# Heavy-chain substitutions in an antibody Fv against a PIN domain nuclease

The target was a Cytophagales PIN domain nuclease, a component of a toxin-antitoxin system: MTYLLDTHTLIWALTDFEKLPINVQQILENKSNAIVVSALSFWEMSIKRSIQKLDLNGADPEDFVLAALKSDFNILPLSYELCSSFHKLSATHHKDPFDRMLIWQALRQKCSLITIDKNIRKYTSEGLQVVW

The starting binder was an antibody Fv: VH: EVQLVESGGGLVQPGGSLRLSCAASGFVLKFYSMNWVRQAPGKGLEWVGQINRNILFITTHYAESVKGRFTISRDDSKNSLYLQMNSLKTEDTAVYYCARLSAKQKSFEYWGQGTTVTVSS VL: DIVMTQTPLSLSVTPGQPASISCKSSQSLLESQGKTYLNWVLQKPGQSPQRLIYELSKRSSGVPDRFSGSGSGTDFTLKISRVEAEDVGVYYCMQAVKGVTFGQGTKLEIK

Backbone model:
């Protein structure tokens, strides 16, 4: 199975693994699963850090890139095909552009999205697979 | 099934060095706080040190009795924990256990079987 | 360092009788969420240590209900309501709130 992490789950996976639900911990520890992280998450970290909305405890977003790669997570780029087709995500259950782009990537690349966010769970009506 | 298997124990002279290994299975070692605990013959349990679970900033902590002489490390590709012991003393004679600490429960959930280190002339 | 002090250090019990082991910590083990992080570890003869009780009173999987833990911020008790032959071993209290420290151990024997 292929699982896409949201930004919050990525941060906890790399810094505070035991804060994740047990079923999420098991998914991340199962070597038969493909764990993927979007380039979008690192952009979100970078933006929120620059406007002082995210404390990474002295780490830079680049450190999270290296830690993700060392954890055998695959990093998915935001291709121009993915970005330009985003307008086809017609449902507007909430406003957050990072969440909506992450949802679109999960749908297009057929990943299950690991997230605590209740607003993202509303997109299961669009065929999104959500885990928490 | 979670398993921890220590190895590398043996007989060594005072001032010598030895490296212990702990092979982990059933979990991904780097996500957890891993610890060494020892037990001298006929004595109680004594904590030796730990390596943290934070993948970004790896830190280690040691009991004062071993600080500067012992070094904990891990090899994520082998899912293994190590204890490098230098400048060994007769007081370091013990069975050495690796153990997984639950940060949430603040308890040792799993223990290995132990490996024996004897430091004598 | 938080010092953990156990009494008694040795205990000999007739099968079927209760046993009680005391542990005192030099600092409170009560944390901000109201949890007390006092642990009991059992080492049976010839075996490695194993977790018995965590978070003051919670039994690890497979631990019989004749074992109970109780106490307050610095004073703790492990009780065995009816000792069985399989209960022989050394019992340690321990904490991992600030560093990791163990009590001296209490050796339980059957008469």
């Amino acid at each position: 199975m292929t699982y896409l992490l949201d930004t919050h789950t990525l941060i906890w996976a790399l810094t505070d693994f035991e804060k994740l639900p047990i079923n999420v911990q098991q998914i991340l520890e199962n070597k038969s699963n493909a764990i993927v992280v979007s380039a979008l998450s690192f952009w979100e970290m970078s933006i929120k850090r620059s406007i002082q909305k995210l404390d990474l405890n002295g780490a830079d977003p680049e450190d999270f890139v290296l830690a993700a790669l060392k954890s055998d997570f695959n990093i998915l780029p935001l291709s121009y095909e993915l970005c330009s087709s985003f307008h086809k995500l017609s449902a507007t259950h909430h406003k957050d552009p990072f969440d909506r782009m992450l949802i679109w990537q999960a749908l297009r690349q057929k990943c299950s999205l690991i997230t605590i966010d209740k607003n993202i769970r509303k997109y299961t009506s669009e065929g999104l697979q959500v885990v928490w | 099934e979670v398993q921890l298997v220590e190895s590398g124990g043996g007989l060594v002279q005072p001032g010598g060095s030895l490296r212990l290994s702990c092979a982990a299975s059933g979990f991904v070692l780097k996500f957890y706080s891993m610890n060494w605990v020892r037990q001298a013959p006929g004595k109680g349990l004594e904590w030796v040190g730990q390596i943290n679970r934070n993948i970004l900033f790896i830190t280690t902590h040691y009991a004062e009795s071993v600080k500067g002489r012992f070094t904990i490390s891990r090899d994520d590709s082998k899912n293994s924990l190590y204890l490098q012991m230098n400048s060994l003393k007769t007081e370091d004679t013990a069975v050495y256990y690796c153990a997984r600490l639950s940060a949430k429960q603040k308890s040792f959930e799993y223990w290995g079987q132990g490996t024996t280190v004897t430091v004598s002339s | 360092d938080i010092v953990m002090t156990q009494t008694p250090l040795s205990l000999s019990v007739t099968p079927g009788q209760p046993a009680s082991i005391s542990c005192k910590s030099s600092q409170s083990l009560l944390e901000s969420q109201g949890k007390t992080y006092l642990n009991w570890v059992l080492q049976k003869p010839g075996q490695s240590p194993q977790r018995l009780i965590y978070e003051l009173s919670k039994r690890s999987s497979g631990v019989p209900d004749r074992f109970s833990g109780s106490g307050s911020g610095t004073d703790f008790t492990l009780k065995i309501s009816r000792v069985e032959a399989e209960d022989v071993g050394v019992y340690y209290c321990m904490q991992a709130v600030k560093g990791v420290t163990f009590g001296q151990g209490t050796k339980l024997e059957i008469k």

The site comprised target helix residues around L14, F17, E18 and E29, a helical stretch from D63 to S71, and a loop containing G58 and A59. The binder met it through the three heavy-chain CDR loops. Numbering is sequential along each chain, and binder residues are marked by chain, heavy or light. All structures and binding outcomes were computed rather than measured.

## Step 1: L to V at heavy position 56

Heavy L56, in CDR-H2, rested against target L14, D63, F64 and A67. Judged against the starting design, valine conferred improved predicted binding, and the variant became the current lead. Valine exchanged target A67 for T15, while heavy S102 gained a hydrogen bond to target E18. A compact, branched side chain may have fitted better between the helices.

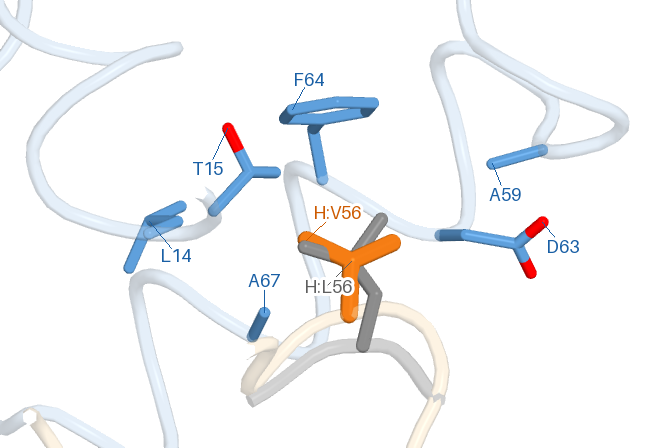
L to V at heavy position 56 beside target L14, T15, D63 and F64, with the old side chain gray, the new one orange and target residues blue. Only one of the repeated predictions is pictured each time, with dashes for its possible hydrogen bonds; the discussion ignores those that don't recur across predictions.

## Step 2: V to D at heavy position 28 and K to E at 104

Heavy V28 lay against target E29 and hydrogen-bonded to it through its backbone; heavy K104 bonded to the backbone of target E18. Under these substitutions, the predicted interface became much weaker. No reliable pose emerged. Both placed an acid near a target glutamate, so repulsion was plausible at either position.

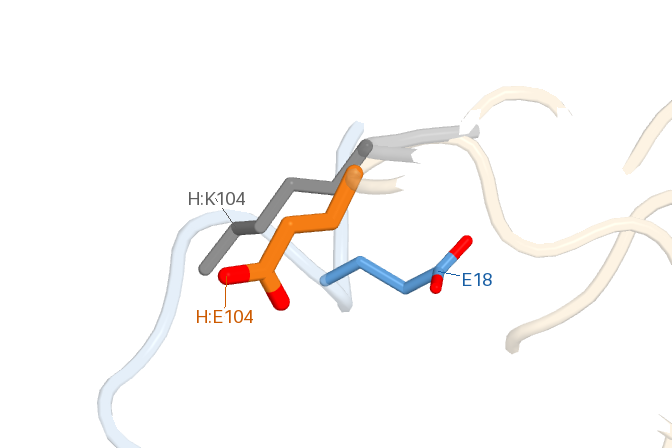
K to E at heavy position 104 near target E18, superimposed on the earlier pose.

## Step 3: F to L at heavy position 31 and V to Y at 56

Heavy F31 contacted target F17 and E29, and heavy V56 contacted target L14, T15, D63 and F64. Predicted binding moved sharply downward, and the binder could not be placed with confidence. Losing an aromatic partner for target F17, crowding the helices with tyrosine, or both could have been responsible.

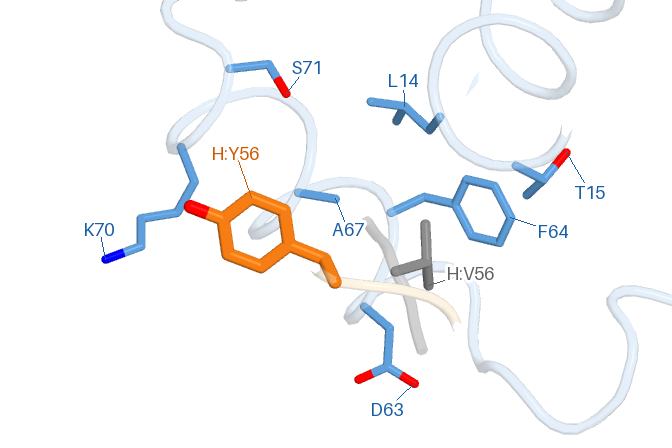
V to Y at heavy position 56 among target L14, T15, D63, F64 and A67.

## Step 4: A to T at heavy position 103

The backbone of heavy A103, in CDR-H3, hydrogen-bonded to target E18. Relative to the current lead, threonine made a roughly equivalent predicted binder, so alanine stayed. Threonine added a side-chain hydrogen bond to the same glutamate, without evident benefit.

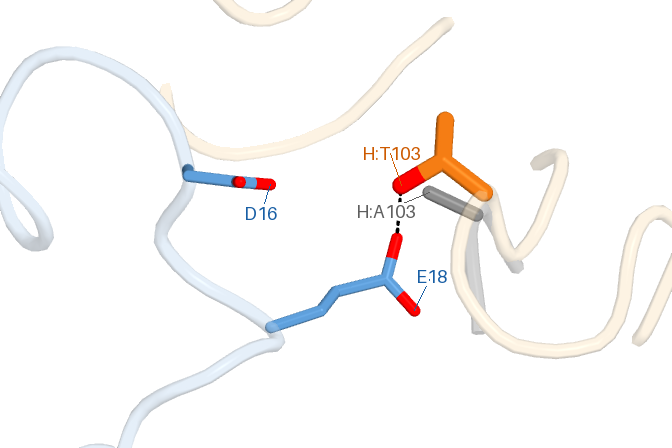
A to T at heavy position 103 beside target D16 and E18.

## Step 5: Y to R at heavy position 32 and I to L at 55

Heavy Y32, in CDR-H1, touched target F17, E18 and E29, hydrogen-bonding to the last. Heavy I55 lay against target L14, their backbones hydrogen-bonded. The pair conferred improved predicted binding, and both substitutions were carried forward.

Arginine retained target F17, hydrogen-bonded to Q25 and formed a salt bridge with E29. Leucine preserved the isoleucine's contacts, and heavy K104 gained a backbone hydrogen bond to target E18. Charge complementarity was the likeliest explanation, although neither substitution was tested alone.

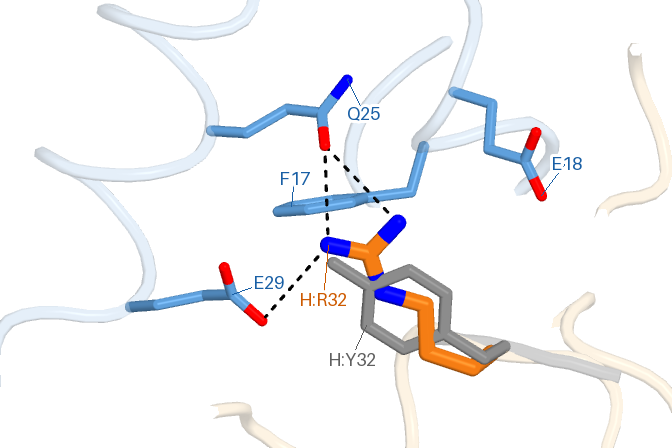
Y to R at heavy position 32 with target F17, E18, Q25 and E29.

## Step 6: K to R at heavy position 30 and R to K at 32

Heavy K30 hydrogen-bonded to the backbone of target K70 and touched S71, while heavy R32 engaged target F17, Q25 and E29. Under this exchange, the modelled interface became far weaker. Heavy R30 bonded to the target S71 backbone instead, and heavy K32 only grazed the arginine's former partners. This suggested that charge alone could not replace arginine's reach and flat guanidinium group, though either substitution may have contributed.

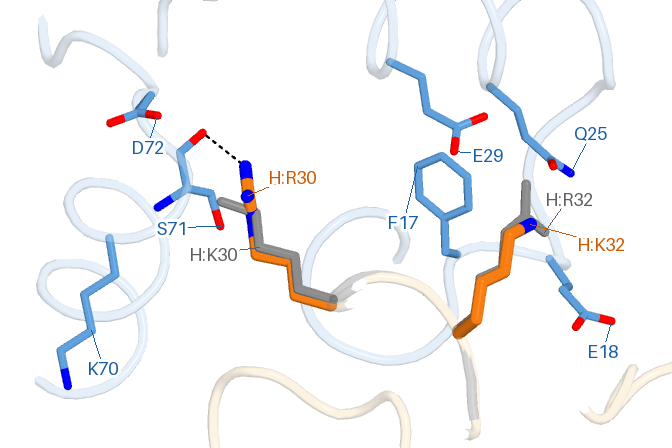
K to R at heavy position 30 and R to K at 32, with target F17, Q25, E29, K70 and S71.

## Step 7: N to Y at heavy position 54

Heavy N54, in CDR-H2, sat against target T15. With tyrosine, predicted binding moved downward. That contact persisted and heavy F31 and L55 gained packing, but heavy V56 lost target T15 and D63, and heavy R53 lost its salt bridge to target D16. The ring probably altered how the loop was seated.

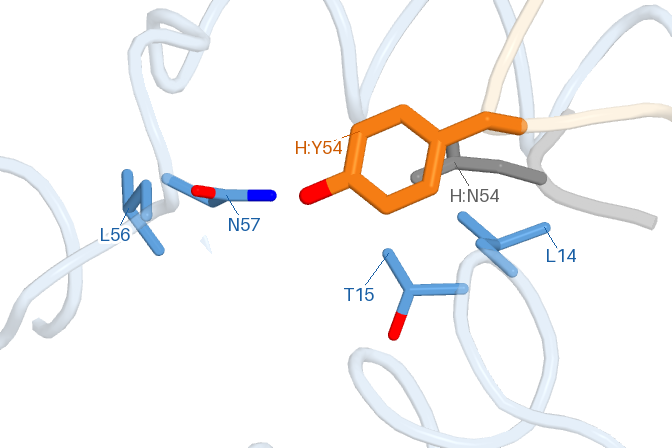
N to Y at heavy position 54 near target L14 and T15.

## Step 8: F to E at heavy position 31 and L to F at 55

Heavy F31 leaned on target F17 and E29, and heavy L55 on target L14. These substitutions made the Fv a much poorer predicted binder than the current lead, with no dependable pose. Glutamate may have been repelled by target E29, and phenylalanine may have been too bulky beside target L14.

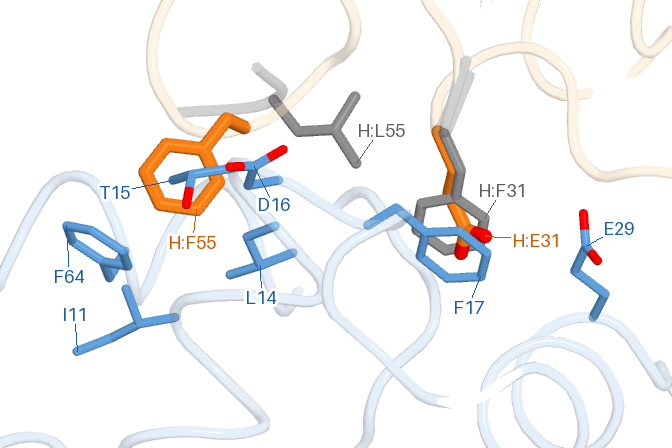
F to E at heavy position 31 and L to F at 55, overlaid on the earlier pose near target L14, F17 and E29.

## Step 9: A to T at heavy position 103

Heavy A103 still bonded to target E18 through its backbone, now in a lead carrying heavy R32 and L55. Judged against this lead, threonine conferred improved predicted binding and was retained. Its hydroxyl again bonded to target E18. The bond's value may have depended on the surrounding sequence, but the contacts did not explain the difference from step 4.

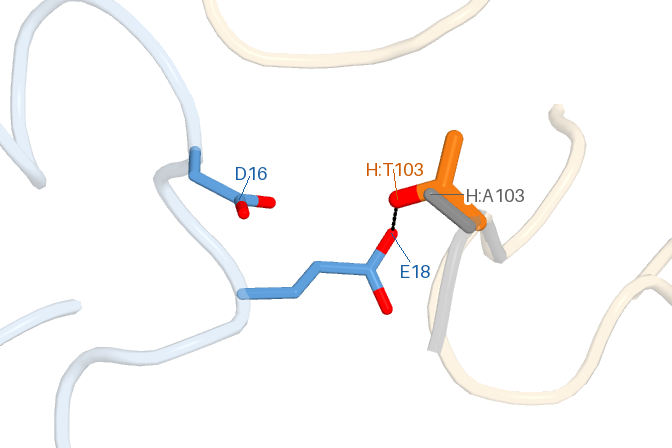
A to T at heavy position 103 with target D16 and E18.

## Step 10: F to Y at heavy position 57 and L to E at 101

Heavy F57 covered target G58 and A59, whereas heavy L101 scarcely reached target E18. Under the pair, the predicted interface became weaker. Tyrosine only brushed target N57, heavy E101 stayed peripheral, and heavy K104 lost its packing against target E18. Reduced loop contact or added negative charge could have accounted for the decline.

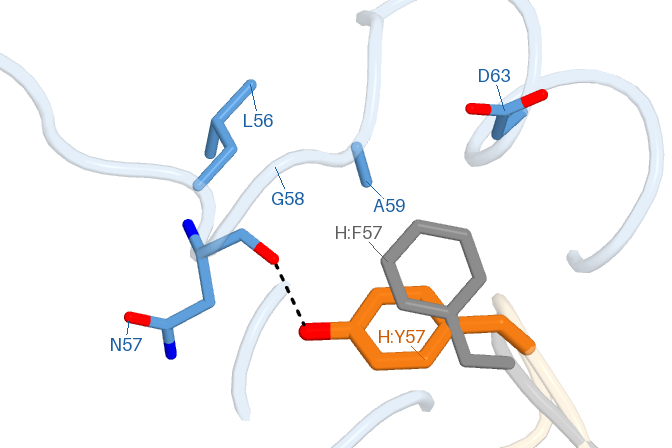
F to Y at heavy position 57 beside target N57, G58 and A59.

## Step 11: R to G at heavy position 32

Heavy R32 spanned target F17, Q25 and E29. With glycine, predicted binding fell steeply, and no trustworthy pose remained. This lone substitution implied that the side chain anchored the interface, although glycine may also have loosened CDR-H1.

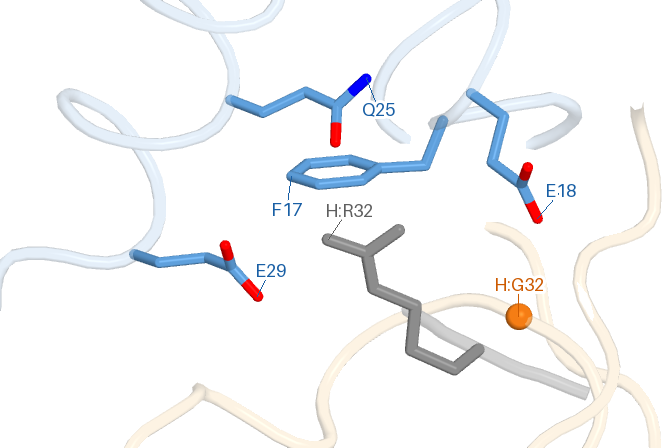
R to G at heavy position 32, superimposed on the earlier pose with target F17, Q25 and E29.

## Step 12: L to P at heavy position 55 and F to L at 57

Heavy L55 shared a backbone hydrogen bond with target L14, and heavy F57 lay over target G58 and A59. The substitutions made a far poorer predicted binder than the current lead. Both new residues had only marginal contact, and heavy T103 lost its side-chain bond to target E18. Proline lacks an amide hydrogen and constrains the backbone, so it probably disrupted the pairing with target L14, though its effect was not isolated.

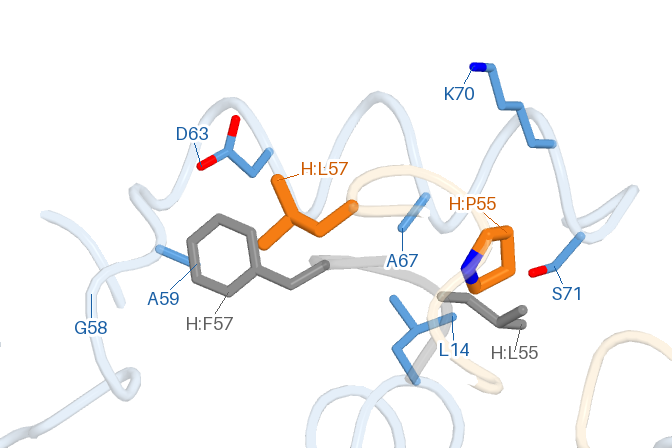
L to P at heavy position 55 and F to L at 57, with target L14, G58, A59 and A67.

## Step 13: V to T at heavy position 28 and V to I at 56

Heavy V28 engaged target E29, and heavy V56 now touched target T15, D63 and F64. The pair conferred essentially no change in predicted binding and was not adopted. Threonine kept the valine's contacts, while isoleucine kept target D63 and F64. Both positions appeared to tolerate similar beta-branched side chains.

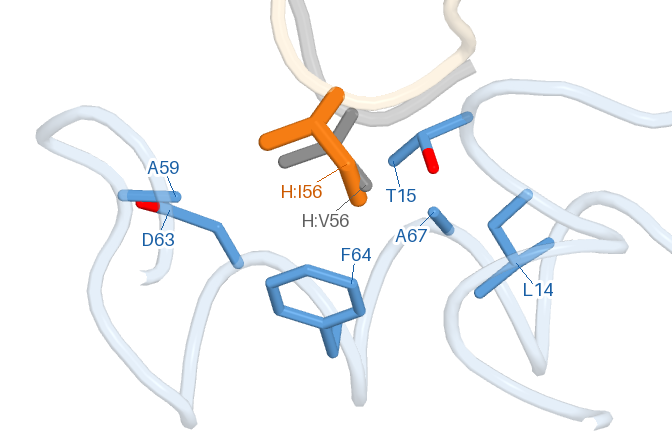
V to I at heavy position 56 near target T15, D63 and F64.

## Step 14: N to L at heavy position 54

Heavy N54 adjoined target T15. With leucine, the modelled interface became much weaker. Leucine kept that contact, but heavy V56 lost target T15 and F64, and heavy R53 moved from target D16 to S71. As with tyrosine, the neighbours shifted, suggesting that the small, polar asparagine supported the loop's arrangement.

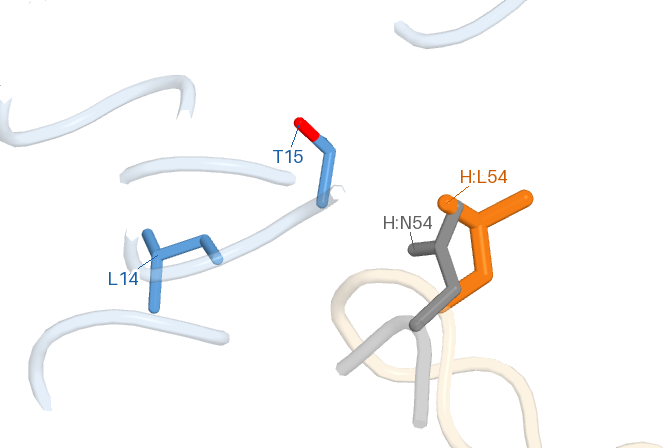
N to L at heavy position 54 beside target L14 and T15.

## Step 15: K to I at heavy position 30 and F to V at 57

Heavy K30 met target K70 and S71, and heavy F57 met target G58 and A59. Predicted binding stayed about level, and the current lead stood. Both replacements made little contact and heavy L55 lost packing on target L14, but heavy F31 gained target S71 and F73, perhaps in compensation. Neither original side chain seemed indispensable.

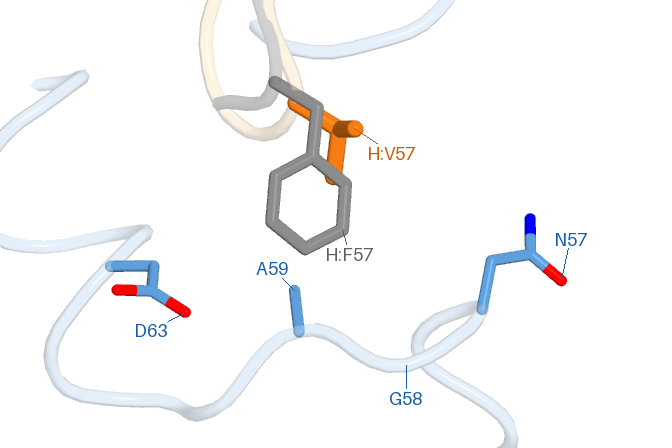
F to V at heavy position 57 near target N57, G58 and A59.

## Step 16: R to S at heavy position 53 and F to Q at 57

Heavy R53 formed a salt bridge with target D16, and heavy F57 rested on target G58 and A59. Relative to the current lead, the pair made a better predicted binder, and both were kept. Serine gave up the salt bridge, and heavy E109 came near the like-charged target E18. Glutamine, however, hydrogen-bonded to the backbone of target N57 while touching A59. A polar partner may have suited that loop, although the two substitutions' contributions could not be separated.

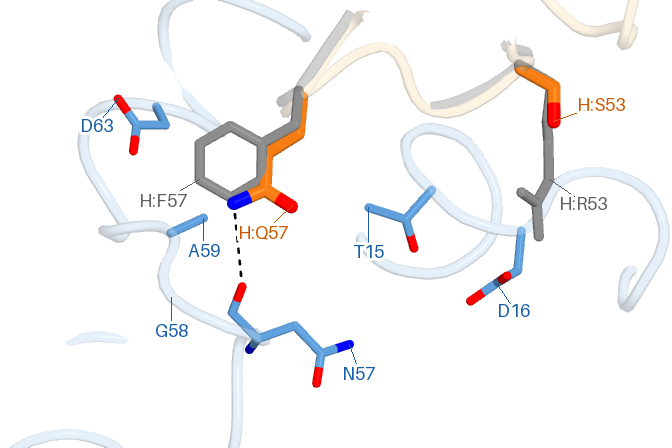
R to S at heavy position 53 and F to Q at 57, with target D16, N57 and A59.

## The final design and the target's preferences

The step 16 variant ranked best overall, with a confidently modelled interface and far better predicted binding than the start. It carried heavy R32, S53, L55, V56, Q57 and T103, with the light chain unchanged: VH: EVQLVESGGGLVQPGGSLRLSCAASGFVLKFRSMNWVRQAPGKGLEWVGQINSNLVQITTHYAESVKGRFTISRDDSKNSLYLQMNSLKTEDTAVYYCARLSTKQKSFEYWGQGTTVTVSS VL: DIVMTQTPLSLSVTPGQPASISCKSSQSLLESQGKTYLNWVLQKPGQSPQRLIYELSKRSSGVPDRFSGSGSGTDFTLKISRVEAEDVGVYYCMQAVKGVTFGQGTKLEIK

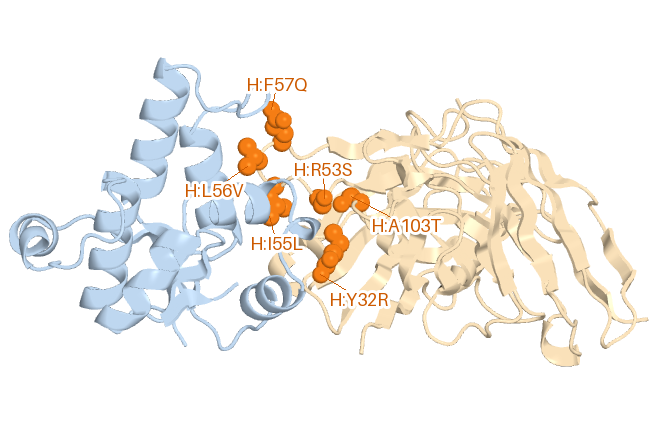
The final complex, with the target pale blue, the binder pale orange and side chains that differ from the start as orange spheres.

In CDR-H1, the predictions favored arginine at heavy position 32, facing target F17, Q25 and E29. Heavy F31 probably helped beside it, though it was only replaced in pairs. In CDR-H2, they favored asparagine at 54, an aliphatic residue at 55 that preserved backbone pairing with target L14, and valine or isoleucine at 56. Serine at heavy 53 and glutamine at 57 were favored together. In CDR-H3, threonine at 103 offered target E18 a hydroxyl, with a benefit that depended on the background.

The predictions disfavored glycine at heavy 32 and larger, more hydrophobic residues at heavy 54. On the less direct evidence of paired substitutions, they also argued against lysine at heavy 32, proline or phenylalanine at 55, tyrosine at 56, and new acidic residues near target E18 or E29.